Q: The target is a dihydroneopterin aldolase/epimerase domain-containing protein from Chitinophagaceae.

Its sequence: MLTVSLDSIKLLAPHGLYPQEHILGNSFEVDVDVNLPDAQPWPFADYTLIQQTVTKIFNKEGQLLESFVYNIHSALKELFPVSITVRVAVRKLNPPMPGVVGYAQVCYEK

The starting nanobody, numbered sequentially along its chain: EVQLVESGGGVVQPGGSLRLSCVASRIDVAFLSVAWYRQTPGNQRDWLATIRSNGVTFYADSVKGRFTVSRDNAKNTVYLQMNSLRPEDTALYYCRDIIEGYWGQGTLVTVSS

The predicted pose of the binder on its target:
């Protein structure tokens, strides 16, 4: 199995439920793993296409964190239809909640 | 907003050919990755083919060898060339931009004698 990964794609976006988040924005990280069959000829892996897909979807207005994860995953499955699985994880850094929390994460793998 | 509109559906006999069009507006089709789907009543949409923005193509096993996806940048259009059509290819056909696409009305293909 061949795995193509981009880890810790860094994004700043005005996503969240609180008004201050929309004004100040939040820092996010995205991990992507695309698992491909180990078969010749090798599937074309386009790291730039993966990064562009994540960025375009993540910059769309008005989406919940779960929706970003699902929409990124769905697009990557359509771009890599021969993939065995695709894993997408999105982390919101320093989330606005009680206490000191490093990040909140939503992950989807299928 | 990106809009892709399907057209070119119709009635053909078994063994016939038909070319569907997917016309883009407000963006150059050269920057899009486009997928074709079809749907029969009461069923989910079935993926048929993908053409990436860099020209790489993929096909579902059910249509490989019979269907060809292509792009014409001058006409801002993606095509689905369907050859050797069978009655089971009767369906409503959709194209969509993989990243920003919404489901449109589709274009109906009927294969019958």
């Amino acid at each position: 199995m061949l795995t193509v990964s981009l880890d810790s794609i860094k994004l700043l976006a005005p996503h969240g439920l609180y008004p201050q988040e929309h004004i100040l924005g939040n820092s996010f990280e995205v991990d992507v793993d695309v698992n491909l069959p180990d078969a010749q000829p090798w599937p074309f892996a386009d790291y730039t296409l993966i990064q562009q897909t994540v960025t375009k979807i993540f910059n769309k207005e008005g989406q919940l964190l779960e929706s970003f994860v699902y929409n990124i995953h769905s697009a990557l499955k359509e771009l890599f239809p021969v993939s065995i699985t695709v894993r997408v994880a999105v982390r919101k850094l320093n989330p606005p909640m009680p206490g000191v929390v490093g990040y909140a994460q939503v992950c989807y793998e299928k | 907003e990106v809009q892709l509109v399907e057209s070119g559906g119709g009635v053909v006999q078994p063994g016939g050919s038909l070319r569907l069009s997917c016309v883009a507006s407000r963006i150059d089709v050269a920057f899009l990755s486009v997928a074709w789907y079809r749907q029969t009543p009461g069923n989910q949409r079935d993926w048929l083919a993908t053409i990436r923005s860099n020209g790489v193509t993929f096909y579902a096993d059910s249509v490989k060898g019979r269907f060809t996806v292509s792009r014409d940048n001058a006409k801002n259009t993606v095509y689905l060339q369907m050859n050797s059509l069978r009655p089971e290819d009767t369906a409503l056909y959709y194209c969509r931009d993989i990243i920003e696409g919404y489901w449109g009305q589709g274009t109906l293909v009927t294969v019958s004698s």

A: All structures and binding effects here are predicted, and no binder has been made or tested.

Q: The first candidate is V34I/F58Y. The binder's V34, in CDR1, has no stable target contact, while F58, in CDR2, lies against target P81 and V82. What happens?

A: Predicted binding is essentially unchanged, so the starting design remains the template. I34 makes no lasting contact either, and Y58 covers the same residues, suggesting that the shared aromatic ring is what counts.

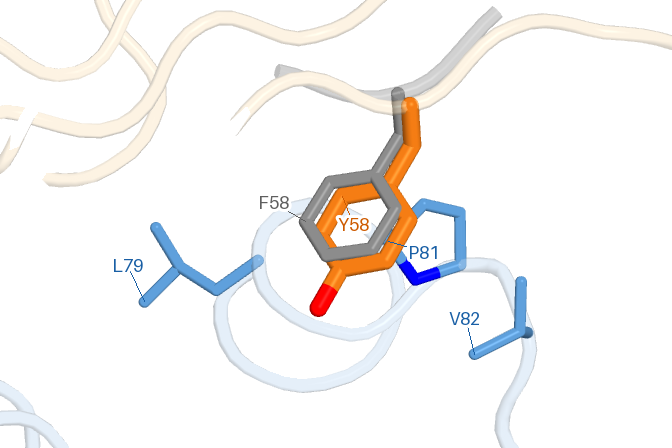
F58Y beside target L79, P81 and V82, with the old side chain gray, the new one orange and target residues blue. Dashes in these pictures mark polar contacts in a single prediction; the text goes by what most predictions agree on, which may be fewer bonds.

Q: What about S33N/T50R? S33 in CDR1 grazes target L79, and T50 in CDR2 hydrogen-bonds to the backbone of target E78.

A: The pair is predicted to impair binding. No reliable bound arrangement emerges, so the cause is uncertain, but arginine may be too long for a spot so near the target backbone.

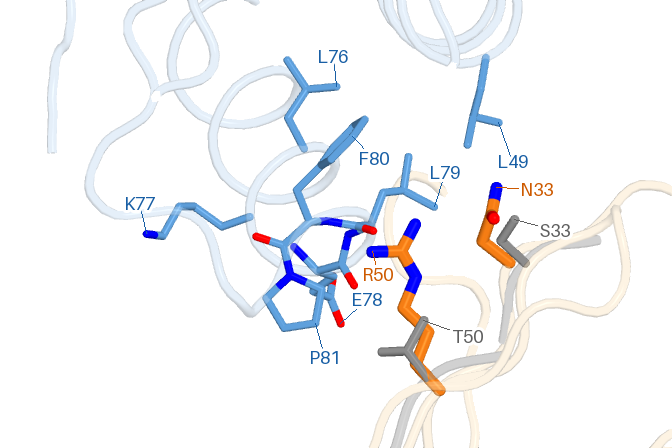
S33N/T50R overlaid on the template's pose, near target L49, E78, L79 and P81.

Q: In N54W/I99E, CDR2's N54 lightly touches target F44 and D46, and CDR3's I99 rests on target T53 and K56. How does it fare?

A: It is expected to reduce affinity, and its placement is uncertain. Glutamate might seem suited to target K56, but it gives up nonpolar packing, and the bulky tryptophan could also be responsible.

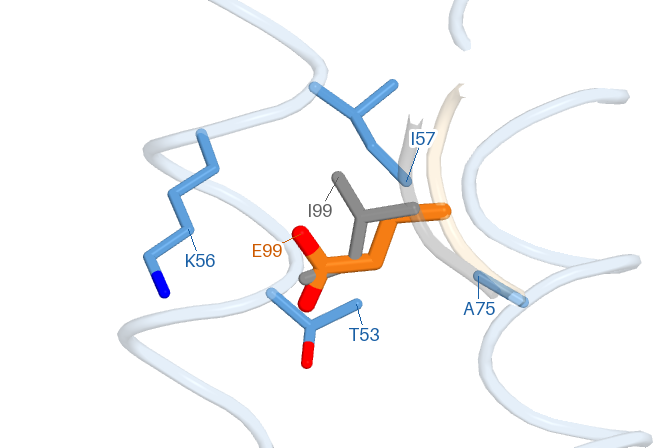
I99E overlaid on the template's pose, near target T53, K56 and I57.

Q: T50K/I98R replaces T50, with its bond to the target E78 backbone, and CDR3's I98, which nestles against target A75, E78 and L79. What is the effect?

A: The predicted effect is negative, with no convincing docked structure. Although target E78 is acidic, these long, charged side chains may not fit, and arginine would face the nonpolar A75 and L79.

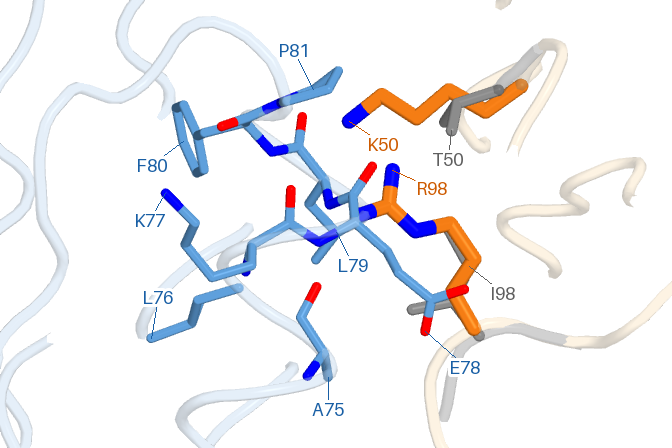
T50K/I98R overlaid on the template's pose, near target A75, E78 and L79.

Q: R52Q/V56I lies in CDR2. The binder's R52 contacts target L49, L79 and F80 and hydrogen-bonds to the L79 backbone, while its V56 has no regular partner. What follows?

A: This is predicted to strengthen binding greatly, and it becomes the template. The binder's Q52 keeps the backbone bond and the L49 contact, and I56 reaches target F44. Removing a charge from nonpolar surroundings and extending a hydrophobic side chain could both help, but their shares cannot be separated.

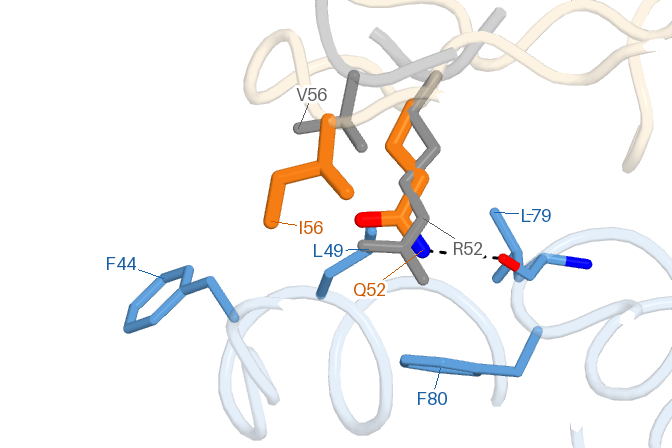
R52Q/V56I with target F44, L49, L79 and F80.

Q: On that template, what does F31Y/F58Y do? CDR1's F31 has no consistent contact, and F58 sits on target P81 and V82.

A: Expected affinity stays about level, and neither change is kept. Y31 only brushes target K56, and Y58 packs as phenylalanine does, so the hydroxyls seem to add little.

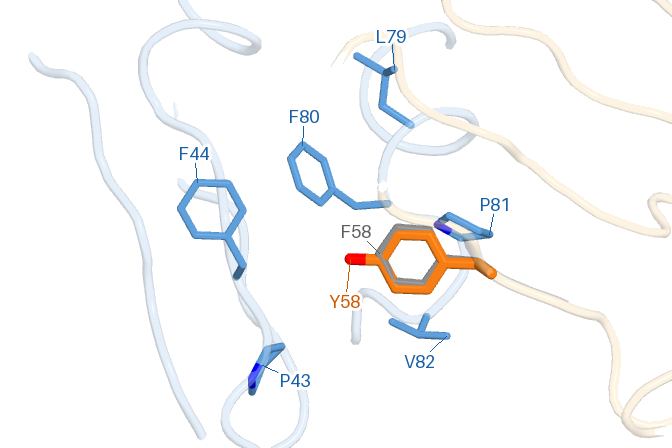
F58Y with target F44, F80, P81 and V82.

Q: And V29A/F58Y? V29 in CDR1 makes no sustained contact, and F58 again starts against target P81 and V82.

A: This candidate is expected to enhance affinity, and both changes join the template. A29 remains out of contact and Y58 keeps the same partners, but the binder's F31 now meets target Q52, and its E100 gains a backbone hydrogen bond to target K60. Since F58Y looks neutral in its other pairings, alanine may let the loops settle differently, though it is not examined alone.

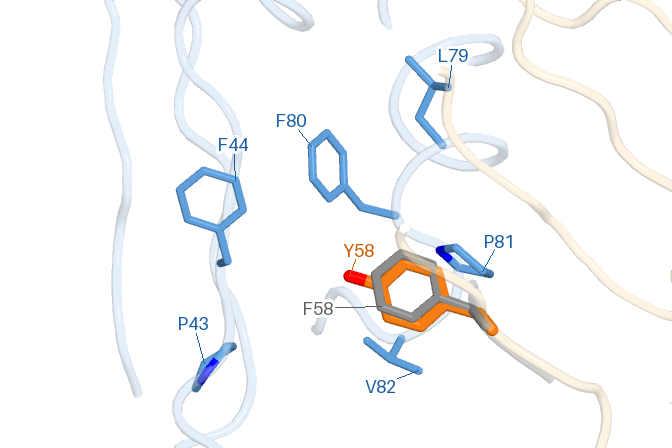
F58Y among target F44, L79, P81 and V82.

Q: T50I/R96H alters two partners of target E78: T50 bonds to its backbone, and CDR3's R96 packs against it and forms a salt bridge. What is predicted?

A: Computed binding barely shifts, and the template stands. I50 packs against target L79 and P81, H96 hydrogen-bonds to E78, and the binder's A35 also leans on E78. These contacts may offset the lost polar ones.

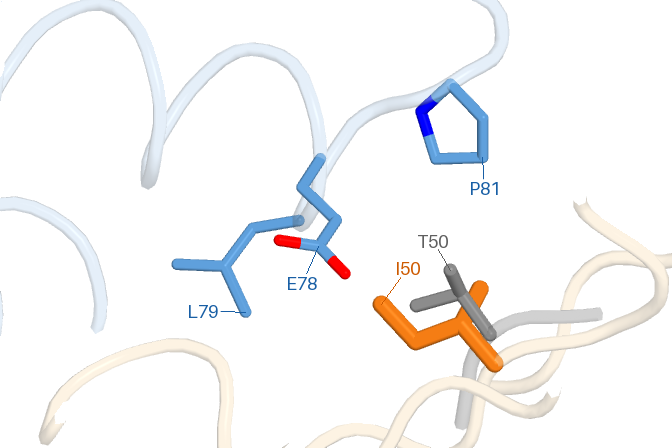
T50I with target E78, L79 and P81.

Q: S33R/A35K is in CDR1, where S33 skims target L49 and L79, and A35 just reaches target E78. How does it compare?

A: It is computed to be highly unfavorable. No dependable pose is found, plausibly because two long, charged residues crowd a space occupied by small ones.

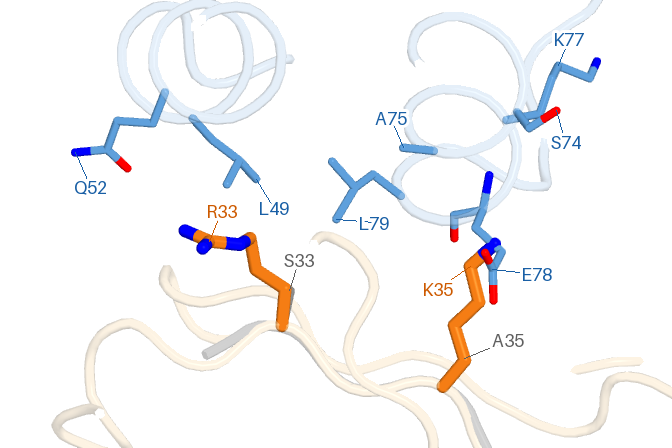
S33R/A35K overlaid on the template's pose, near target L49, E78 and L79.

Q: What of A35R/I98H? A35 is at the edge of target E78, and I98 fits against target A75, E78 and L79.

A: Binding is predicted to weaken sharply, and the binder has no well-defined position. Arginine may lack room, while histidine puts a polar ring on a largely nonpolar patch.

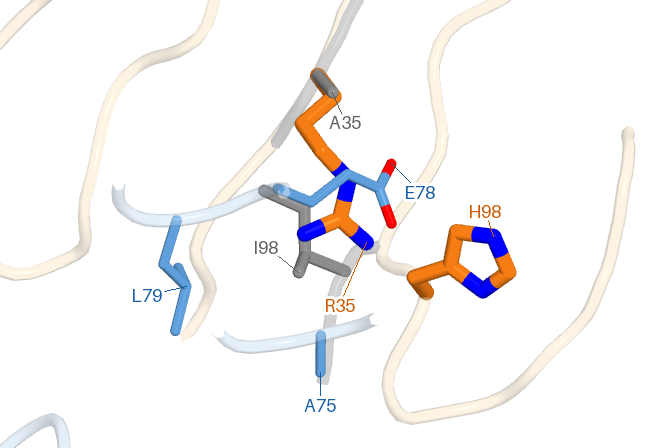
A35R/I98H overlaid on the template's pose, near target A75, E78 and L79.

Q: For Q52L/N54H, the binder's Q52 touches target L49 and bonds to the L79 backbone, and N54 now hydrogen-bonds to target D46. What results?

A: The predicted effect is strongly negative. L52 packs against target L49 and L79 but cannot make the side-chain hydrogen bond, and T50 loses its bond to the target E78 backbone. H54 still bonds to D46, so the lost bonds to the backbone are the likelier cause.

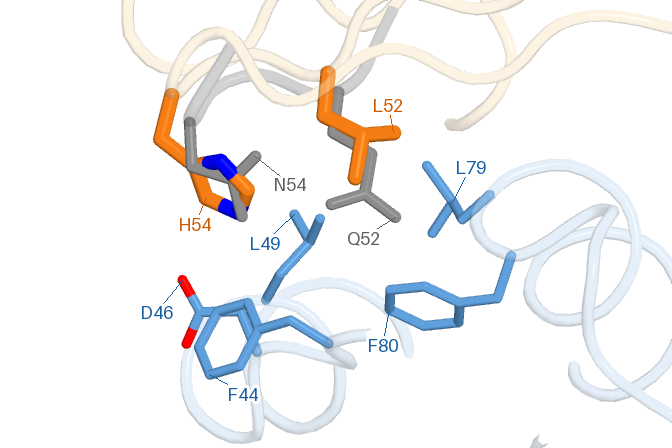
Q52L/N54H with target D46, L49 and L79.

Q: F31N/Y58F changes F31, which lies on target Q52, and Y58, which covers target P81 and V82. Does it matter?

A: Predicted affinity is much the same, so the template stays. N31 only grazes target K56, while F58 keeps both partners and adds target F80. The ring at 31 appears dispensable, and either ring seems to serve at 58.

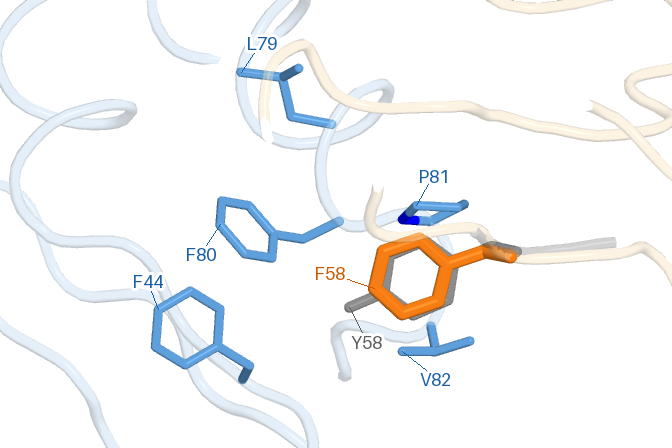
Y58F with target F80, P81 and V82.

Q: Consider A35L/I99F. A35 has slight contact with target E78, and I99 lies along target T53 and K56.

A: A large reduction in affinity is expected. L35 presses on E78, and F99 extends to target I57 and makes a backbone bond to K60. However, T50's bond to the E78 backbone disappears, as does packing by R96 on E78 and by F31 on target Q52. The added bulk may displace the surrounding interface.

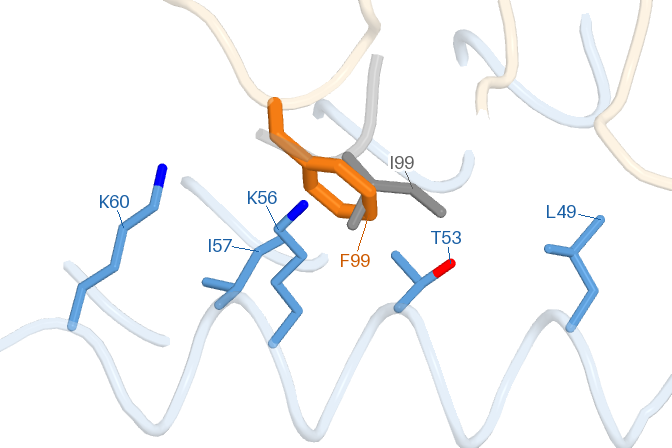
I99F with target T53, K56, I57 and K60.

Q: How about N54V/I99L, where N54 bonds to target D46 and I99 contacts target T53 and K56?

A: It is computed to be unfavorable. V54 cannot hydrogen-bond through its side chain and hardly meets D46. L99 keeps T53, trades K56 for target L79 and makes a backbone bond to K60, which apparently fails to compensate.

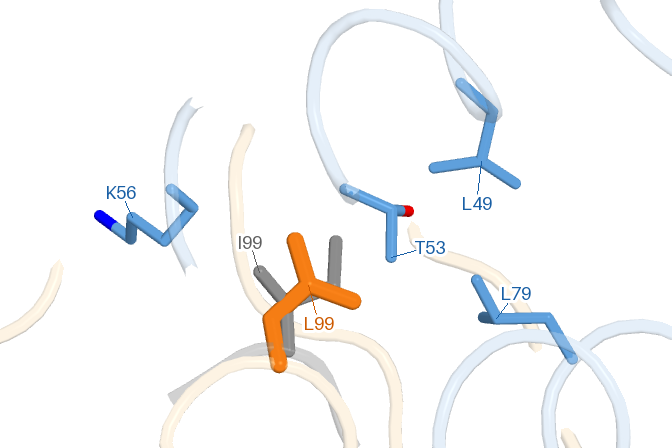
I99L with target T53, K56 and L79.

Q: A35K/I98F again involves A35, bordering target E78, and I98, set against target A75, E78 and L79. What is the outcome?

A: It is predicted to impair binding severely, leaving no trustworthy pose. Phenylalanine is nonpolar but may be too large, and lysine at 35 also appears in another strongly unfavorable pair, so either could be responsible.

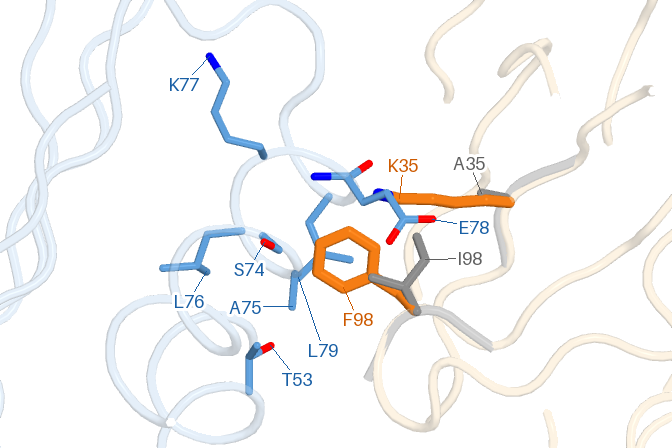
A35K/I98F overlaid on the template's pose, near target A75, E78 and L79.

Q: What happens with F31L/I98V? F31 touches target Q52, and I98 spans target A75, E78 and L79.

A: Weaker binding is predicted. L31 has no persistent contact, V98 no longer reaches A75, and T50's bond to the E78 backbone is lost. Because position 31 tolerates other replacements, the shorter side chain at 98 is the likelier cause.

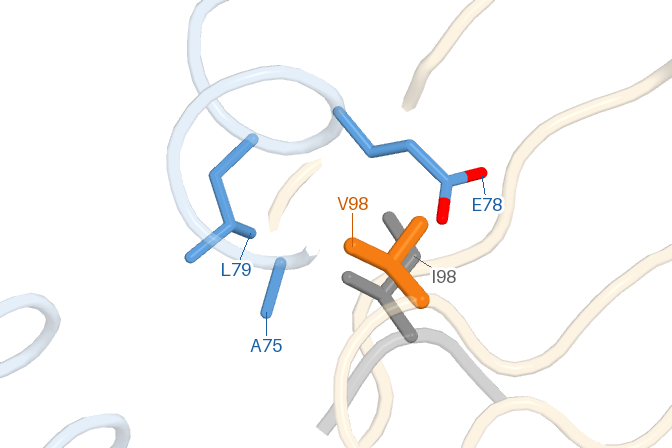
I98V with target A75, E78 and L79.

Q: N54L/I56N replaces the binder's N54, bonded to target D46, and its I56, packed against target F44. How does that do?

A: Affinity is expected to fall. Both new residues only skim those partners, probably because the chemistry is mismatched: leucine faces a carboxylate, and a polar amide faces an aromatic ring.

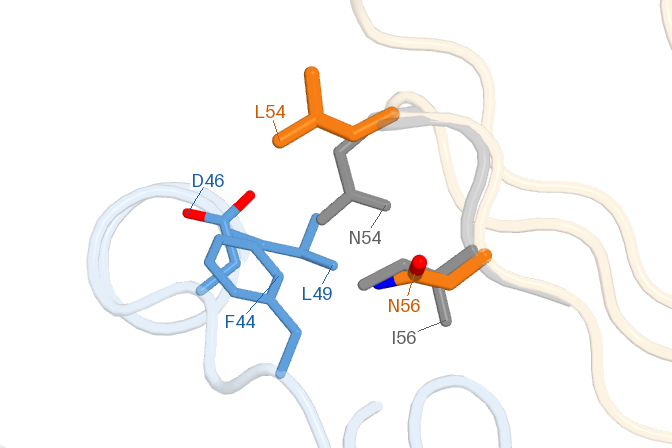
N54L/I56N with target F44, D46 and L49.

Q: And A35P/I56P, with the binder's A35 grazing target E78 and its I56 resting on target F44?

A: The computed effect is very unfavorable. Both prolines keep those contacts, but the binder loses F31's packing on target Q52, T50's bond to the E78 backbone and E100's salt bridge with target K56. Proline restricts the backbone and lacks an amide hydrogen, so it may distort the binding face.

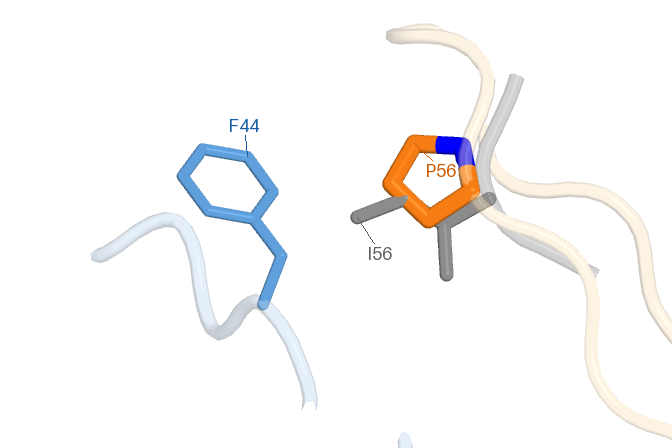
I56P with target F44.

Q: Which design comes out best overall?

A: The one carrying V29A/R52Q/V56I/F58Y. It is predicted to bind far better than the start, with moderate confidence in the modelled interface.

Its sequence: EVQLVESGGGVVQPGGSLRLSCVASRIDAAFLSVAWYRQTPGNQRDWLATIQSNGITYYADSVKGRFTVSRDNAKNTVYLQMNSLRPEDTALYYCRDIIEGYWGQGTLVTVSS

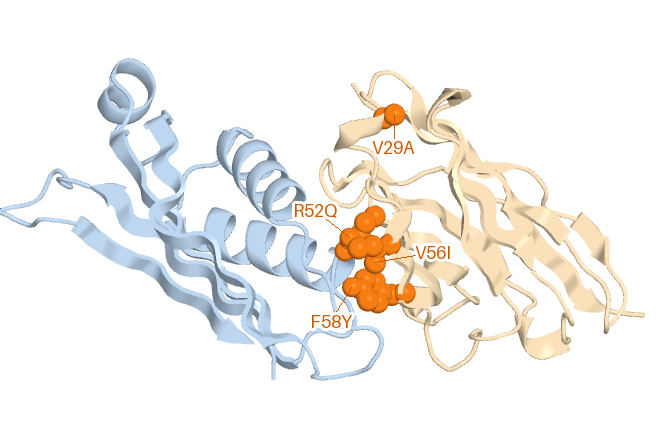
The final complex, with the target pale blue, the binder pale orange and side chains that differ from the start as orange spheres.

Q: What does this target want from a binder?

A: The predictions favor a close fit around target A75, E78 and L79. The binder's framework Y37, along with T50 and R96, makes polar contacts to E78, although isoleucine at 50 with histidine at 96 is tolerated. Isoleucine suits 98, against that helix, and 99, against target T53 and K56, while E100 engages target K56 and K60.

In CDR2, they favor glutamine at 52 to bond to the target L79 backbone, asparagine at 54 for target D46, and isoleucine at 56 for target F44. Phenylalanine or tyrosine at 58 joins the binder's W47 over target P81. In CDR1, alanine at 29 may help indirectly, and position 31 is permissive.

Since the changes come in pairs, individual effects remain inferences. The predictions argue for keeping 33 and 35 small and avoiding long positive side chains at 33, 35, 50 and 98, despite the nearby target E78. They also disfavor prolines at 35 and 56, and purely nonpolar residues at 52 and 54.